The target was a bacterial deoxynucleotide monophosphate kinase.

Target sequence: MNAPSSLICLAGVSGAGKDTLGAYLAKQHGFERVALADPIKAALMGLLQLDPAQLWGDRRNEVDPRFGRAPRELYQRFGQACLELDPEVWLRPFRMRFDAIRRAGGRVVCTDLRTQAEWRAAREMGATIWLIERPGAGAPGALSRHATEMELLGLDRSSFDAVLRNDGTPDALYLTVKHMLEGAVGSRAT

Starting minibinder sequence: DLFKALKAFAESDDDSDDEDDATESLREIFRKNGANPEGTDEFLDASGFTKKQLKEVFRELLAN

Predicted structure:
Amino acid sequence: MNAPSSLICLAGVSGAGKDTLGAYLAKQHGFERVALADPIKAALMGLLQLDPAQLWGDRRNEVDPRFGRAPRELYQRFGQACLELDPEVWLRPFRMRFDAIRRAGGRVVCTDLRTQAEWRAAREMGATIWLIERPGAGAPGALSRHATEMELLGLDRSSFDAVLRNDGTPDALYLTVKHMLEGAVGSRAT
Amino acid sequence: DLFKALKAFAESDDDSDDEDDATESLREIFRKNGANPEGTDEFLDASGFTKKQLKEVFRELLAN
């Protein structure tokens, strides 16, 4: 089994455990979390004078009286409007950040890829792609719909380097991932 | 008021294809309104959008 690349991208429906696993990788295995949305939020922090709690924190859905809109709506609109003009606009800073971390010997985990161009870019960057499945996550049939959506984006089952079942405790998921990371390092032959 | 200035920028008739003109117009708005656009400067420098494109983005962002 080949070692996972310096970039791991997590796929799965909302509630499948992507953010939980991303946090685990960052805290326990030294991965840096890098989001495609980070440059979007950084641009709006200056442009609209929003603060970190409004962009990365618990006030994301709290209406800002200056705009009559929640910060989450603002950065979603901004990100989408720019993306419609240039499909590479947010990928460019993402690639730059990943390359800088990789050159420094670091590893990256990303949990927020969505579009076909984003997933294609991840494959071109040599990402290890893990699908996370959790029974009961999302609406009924959500796992099947998510897999179908990924196929339409050019990511079929064979494109995933692993499928991780999140059907137990968080610690069970973490143990599985720990073994995958350790097994990829290569053990003594017996 | 930064919001009003940005909305006026988005609604103006001055459409330029010159990226530098668009970037400078926005920086002047930020300067006149006391904004600190540090992260925004990185976006503006890297985006390559024309003034017309930036107006379209801000119109969508600030629409009622």

All structures and binding effects described here were predicted by computation, and none were measured.

## Round 1: L62K/N64T

The L62K/N64T variant showed a large loss of predicted affinity against the starting design. Binder Leu62, in helix 4, had only grazed target Phe67 and Arg69, and the binder's terminal Asn64 had grazed the same arginine. A lysine placed near that positive charge may have been repelled, but the variant could not be placed reliably on the target, so the cause stayed uncertain. The starting design was kept.

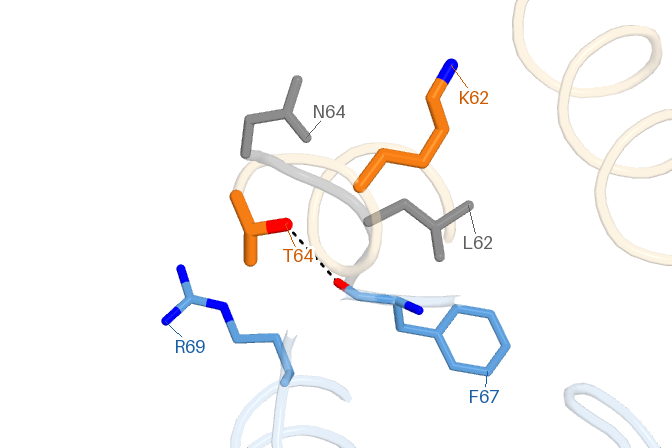
L62K/N64T near target Phe67 and Arg69, with old side chains in gray, new ones in orange and target residues in blue. Dashes in these pictures mark polar contacts in a single prediction; only those that persist from model to model count as bonds in the text.

## Round 2: T40S/F49Y

T40S/F49Y appeared to impair predicted binding and was dropped. Binder Thr40, in helix 3, had rested against target Leu47 and hydrogen-bonded to the backbone of Ala43 and Leu47. Binder Phe49, in a loop, had lain against target Cys82, Leu85 and Asp86. Either losing a methyl group or adding a hydroxyl could have disturbed this largely nonpolar packing, though there was no dependable model of the complex to check.

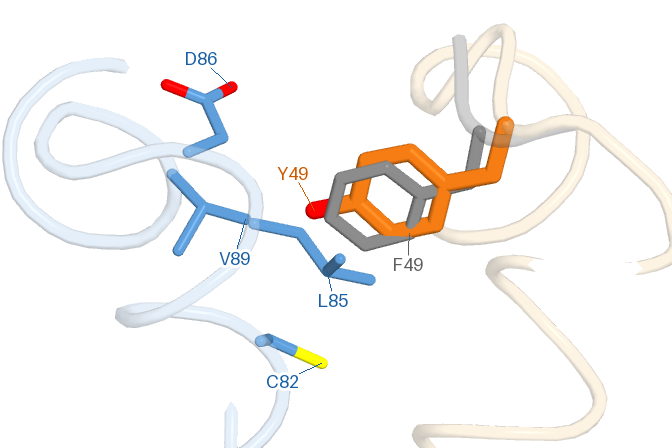
F49Y with target Cys82, Leu85, Asp86 and Val89.

## Round 3: A35T

The computed effect of A35T was neutral for binding. Alanine in this binder loop had skimmed target Gln49, and the larger threonine made fuller contact with it. The added contact brought no evident benefit, so alanine stayed.

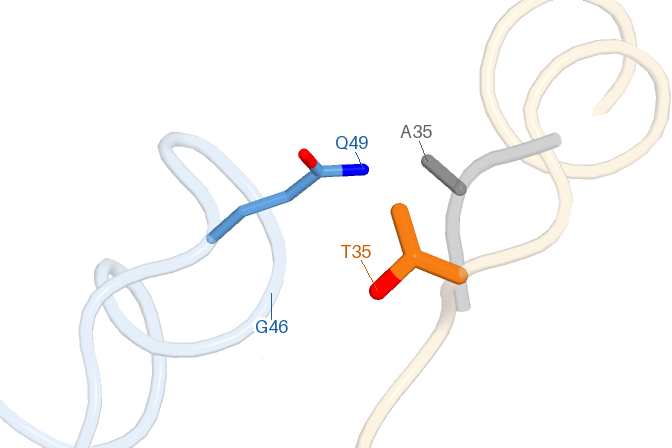
A35T beside target Gly46 and Gln49.

## Round 4: A35L/F43Y

For A35L/F43Y, the predicted verdict was detrimental, and neither change was kept. Binder Ala35 had made little contact, whereas Phe43, in helix 3, had nestled among target Ala43, Phe78, Cys82 and Trp90. Burying a tyrosine hydroxyl in such nonpolar surroundings may have been costly. However, the variant's binding geometry was uncertain, and the leucine could also have contributed.

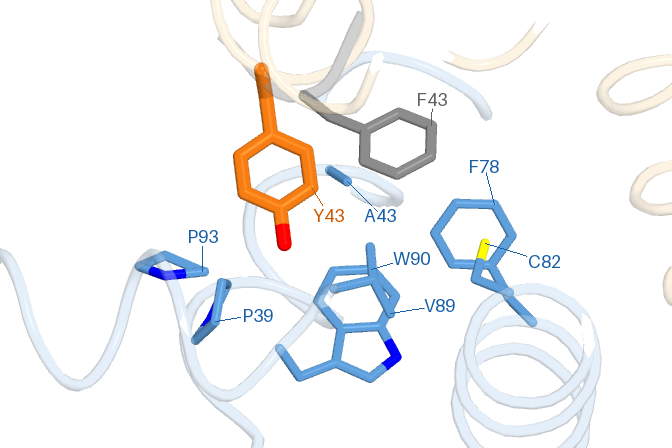
F43Y among target residues including Ala43, Phe78, Cys82 and Trp90.

## Round 5: F30Y

The outcome of F30Y was a gain in predicted binding. Binder Phe30, in helix 2, had leaned on target Leu47. Tyrosine preserved that contact and added a hydrogen bond to the Leu47 backbone, while binder Thr40 gained one to the backbone of target Gly46. The hydroxyl probably paid off because it found a polar partner without costing the ring its packing. This became the best design so far.

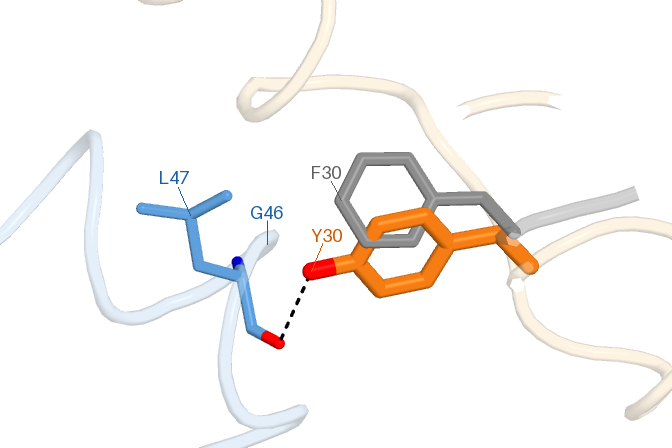
F30Y next to target Gly46 and Leu47.

## Round 6: T40L/N64D

The T40L/N64D variant gained predicted affinity, and both changes were carried forward. Binder Leu40 gave up threonine's hydrogen bond to target Gly46 but stayed against target Leu47, a natural partner for a hydrophobic side chain. In the binder's tail, Asp64 formed a backbone hydrogen bond with target Arg69, and Ala63 gained one with target Arg77. Binder Phe43 lost contact with target Trp90. This round alone could not show which change helped.

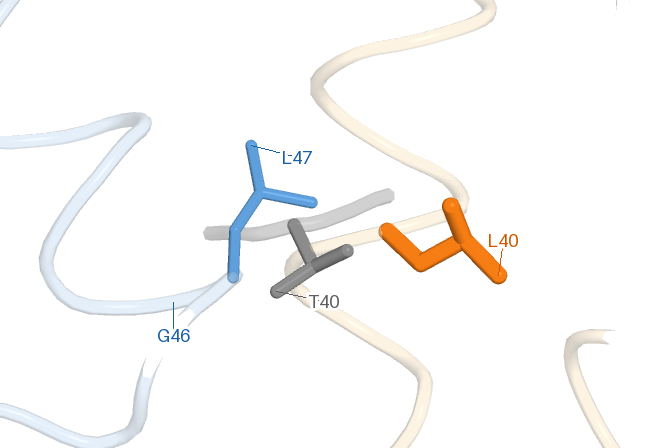
T40L alongside target Gly46 and Leu47.

## Round 7: L2Y

L2Y appeared to weaken modelled binding relative to the best design so far. Binder Leu2, in helix 1, had only brushed target Leu47 and Gln49. Tyrosine settled against target Leu48 and Gln49 and hydrogen-bonded to the Leu47 backbone. These richer contacts did not explain the loss, a reminder that a new hydrogen bond need not improve a design. Leucine was retained.

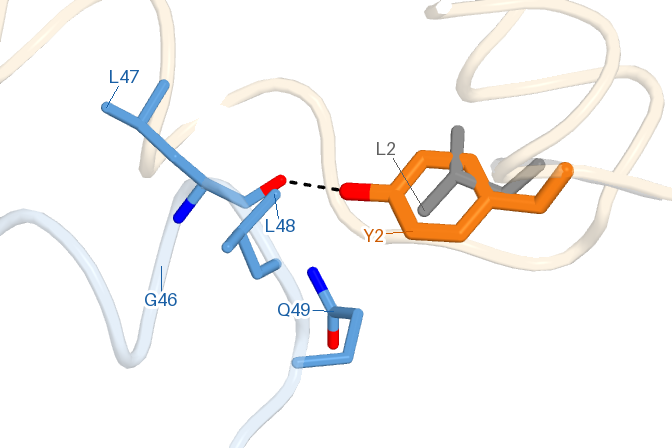
L2Y with target Gly46, Leu47, Leu48 and Gln49.

## Round 8: F43L

The predicted effect of F43L was unfavorable for binding. The binder's phenylalanine had contacted target Ala43, Leu47, Phe78 and Cys82, while leucine met Val89 and Trp90 instead. Elsewhere, binder Leu61 reached target Leu44, and binder Ala63 lost its backbone hydrogen bond to target Arg77. The smaller, branched side chain probably could not fill the space occupied by the flat ring, so Phe43 stayed.

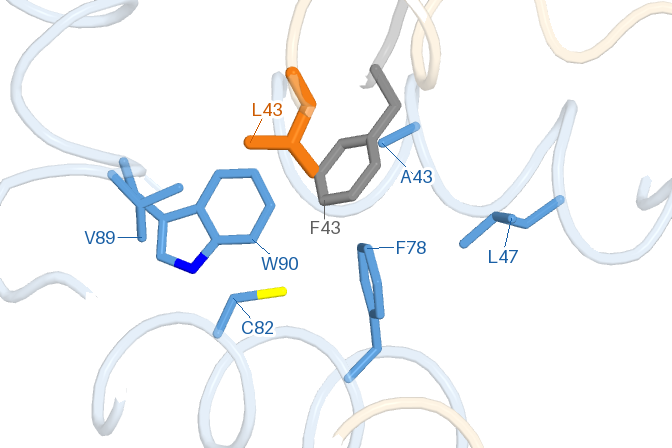
F43L amid target Ala43, Leu47, Phe78, Cys82, Val89 and Trp90.

## Round 9: Y30F/L61Y

Y30F/L61Y was predicted to be strongly detrimental and was set aside. Returning binder position 30 to phenylalanine removed its hydrogen bond to the backbone of target Leu47. In helix 4, binder Tyr61 kept leucine's contacts with target Leu48, Leu74 and Phe78, added Arg77, and hydrogen-bonded to the Leu74 backbone. Binder Leu2 and Phe43 gained some packing, but Ala63 lost its backbone bond to target Arg69. Undoing the gain of round 5 likely explained part of the drop, and the bulky Tyr61 may also have unsettled the tail.

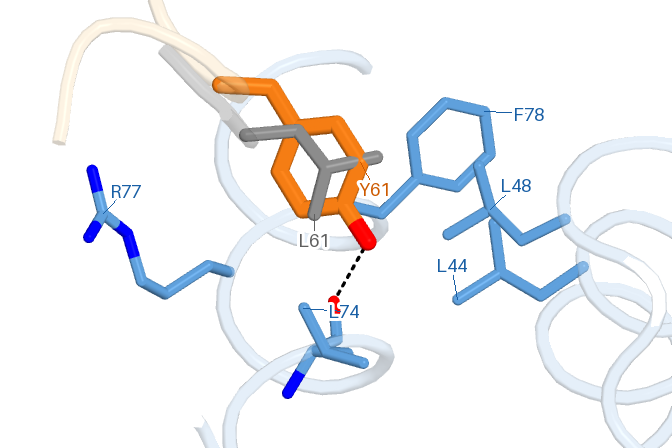
L61Y with target Leu44, Leu48, Leu74, Arg77 and Phe78.

## Round 10: A35N/F43W

The outcome of A35N/F43W was a large loss of predicted binding, and the pair was discarded. Binder Asn35 touched target Gln49 as alanine had, and binder Trp43 met the same target residues as phenylalanine: Ala43, Leu47, Phe78 and Cys82. The contacts therefore offered no explanation. The larger indole ring may have fitted poorly, but its effect could not be separated from that of the loop change.

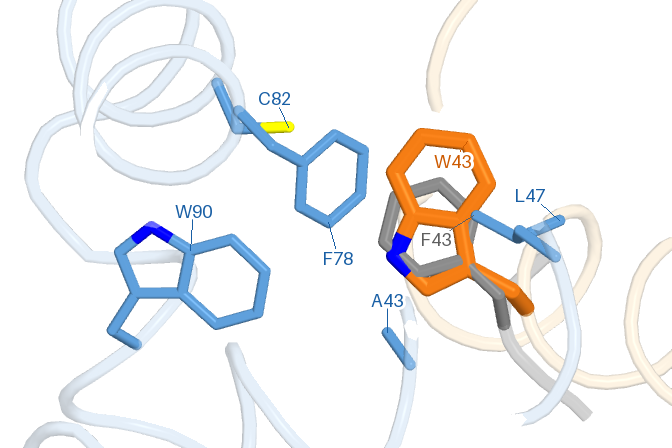
F43W surrounded by target Ala43, Leu47, Phe78, Cys82 and Trp90.

## Round 11: D64N

The D64N variant was about level with the best design so far in predicted affinity. The binder's last residue lost its backbone hydrogen bond to target Arg69 and made only glancing contact with Arg69 and Arg77. Since neither that bond nor the negative charge seemed to matter much, T40L was the likelier source of the gain in round 6. Asp64 remained in place.

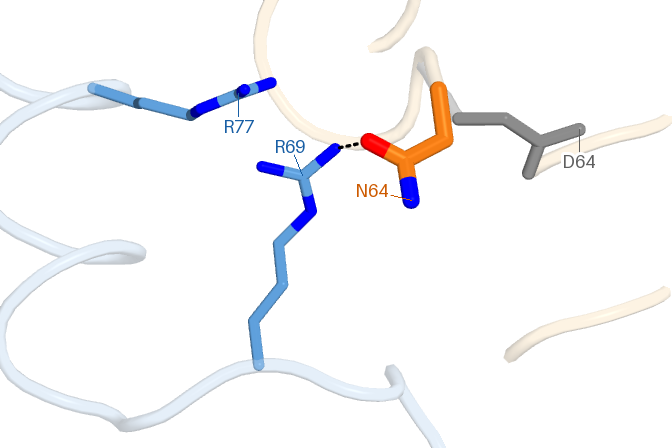
D64N near target Arg69 and Arg77.

## Round 12: F3L/G39I

F3L/G39I appeared to improve predicted binding and became the best design so far. In helix 1, binder Leu3 kept phenylalanine's contact with target Phe67 but not with Arg66. In helix 3, binder Ile39 covered target Gly46 and Leu47, which glycine had scarcely reached. Replacing a helical glycine this way can both steady the helix and bury nonpolar surface, although neither change was tested alone.

Neighboring contacts shifted too. Binder Leu2 gained packing against target Leu48 and Phe67, and binder Tyr30 against target Gln49. Binder Ala35 and Leu40 lost theirs against target Gln49 and Leu47, respectively.

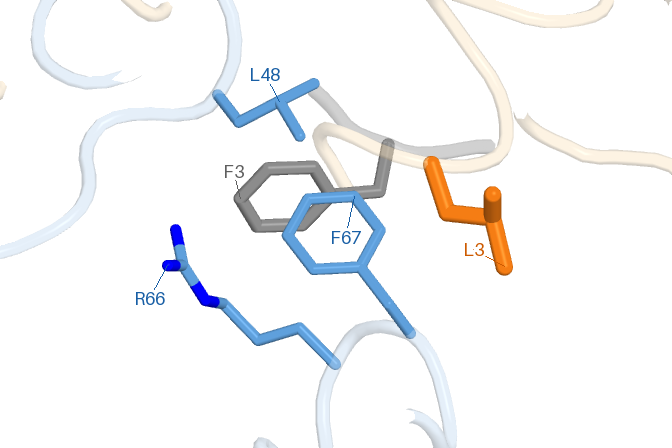
F3L beside target Leu48, Arg66 and Phe67.

## Round 13: Y30F/E60H

The computed effect of Y30F/E60H was highly unfavorable for binding, so neither change was adopted. Binder Phe30 still lay against target Leu47 but lacked tyrosine's hydrogen bond and its contact with target Gln49. Binder Glu60, in helix 4, had rested on target Ala81 and made a backbone hydrogen bond to Arg77, while histidine hardly reached either. Removing a negative charge near target Glu84 might have eased repulsion, but the losses at the two positions seemingly outweighed any relief.

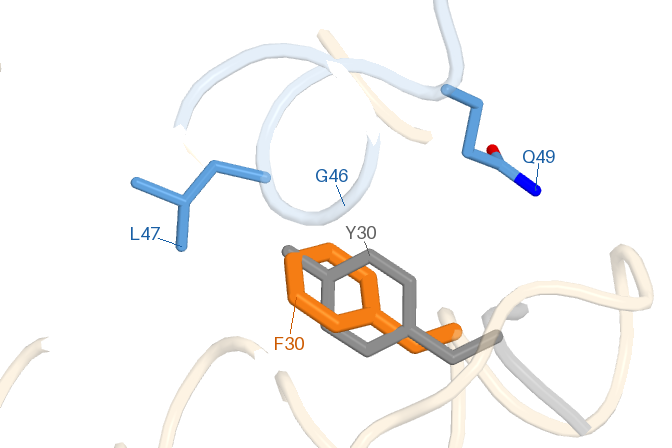
Y30F with target Gly46, Leu47 and Gln49.

## Round 14: F58W

For F58W, the predicted verdict was sharply detrimental. Binder Phe58, in helix 4, had contacted target Leu47, and tryptophan extended to Leu48 and Phe78 as well. However, binder Leu2 lost its packing against target Phe67, as did binder Tyr30 against target Gln49. The backbone hydrogen bond of binder Leu61 also switched from target Arg77 to Arg69. The bigger ring may have made room for itself by shifting the rest of the interface. Phenylalanine was kept.

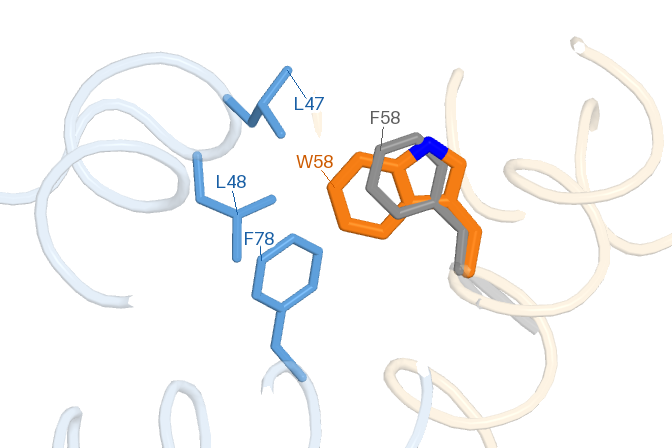
F58W near target Leu47, Leu48 and Phe78.

## Round 15: L2F/E60Y

L2F/E60Y brought no real change in predicted binding and was not carried forward. Binder Phe2 met target Leu48, Gln49 and Phe67, just as leucine had. Binder Tyr60 preserved the contact with target Ala81 and the backbone bond to Arg77, added packing against that arginine, and removed the like charge near target Glu84. Binder Leu6 gained contact with target Phe67, while binder Ala63 lost its backbone bond to target Arg77. Both changes may have been harmless, or their effects may have cancelled.

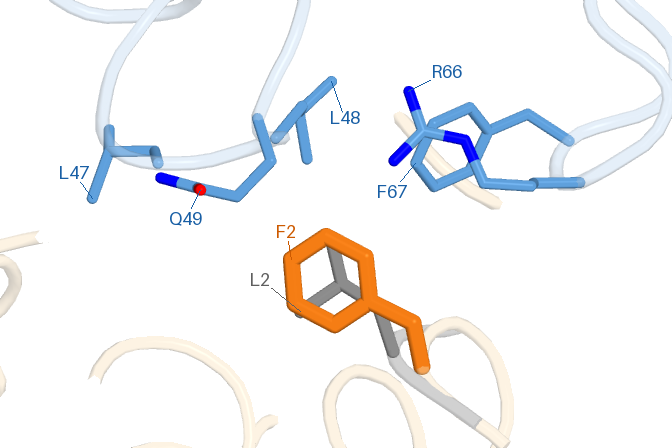
L2F with target Leu47, Leu48, Gln49, Arg66 and Phe67.

## The final design

The best design overall came from round 12 and carried F3L/F30Y/G39I/T40L/N64D. Its predicted binding was far better than that of the starting design, and its interface was modelled with confidence.

Final sequence: DLLKALKAFAESDDDSDDEDDATESLREIYRKNGANPEILDEFLDASGFTKKQLKEVFRELLAD

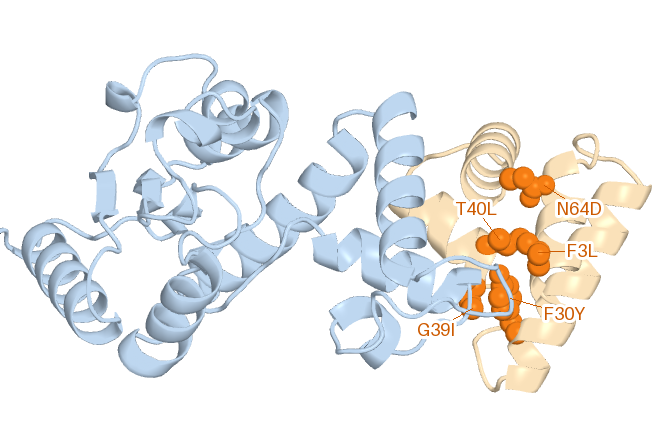
The whole final complex, with the target in pale blue, the binder in pale orange and the side chains that differ from the start as orange spheres.

## What this target wants from a binder

The predictions favored close nonpolar coverage of target Leu47 and Phe78. Binder Tyr30, Ile39, Phe43 and Phe58 surrounded the former, while binder Phe43, Val57 and Leu61 met the latter. Tyrosine was preferred to phenylalanine at position 30, probably because it could also hydrogen-bond to the target backbone. Phenylalanine fared best of the residues tried at 43 and 58. Hydrophobic side chains at 39 and 40 each belonged to a favored pair of changes.

Around this core, binder Leu2 and Leu3 covered target Phe67, binder Phe49 and Gln53 lay against target Leu85, and binder Asn33 hydrogen-bonded to target Gln49. Binder Glu60, Leu61 and Ala63 held target Arg77 through backbone hydrogen bonds, with Ala63 also reaching target Arg69. The binder tolerated threonine at 35, either asparagine or aspartate at 64, and Phe2 together with Tyr60.

The predictions argued against leucine at binder position 43, tryptophan at 58, tyrosine at 2 and removal of the Tyr30 hydroxyl. Larger rings at 43, tyrosine at 49 or 61, and lysine at 62 were also suspect, though each was tried only alongside another change. Overall, the favored side chains fitted the hydrophobic patch while preserving the backbone hydrogen bonds at target Leu47, Arg69 and Arg77, and extra bulk or extra contacts alone were no guide to better predicted binding.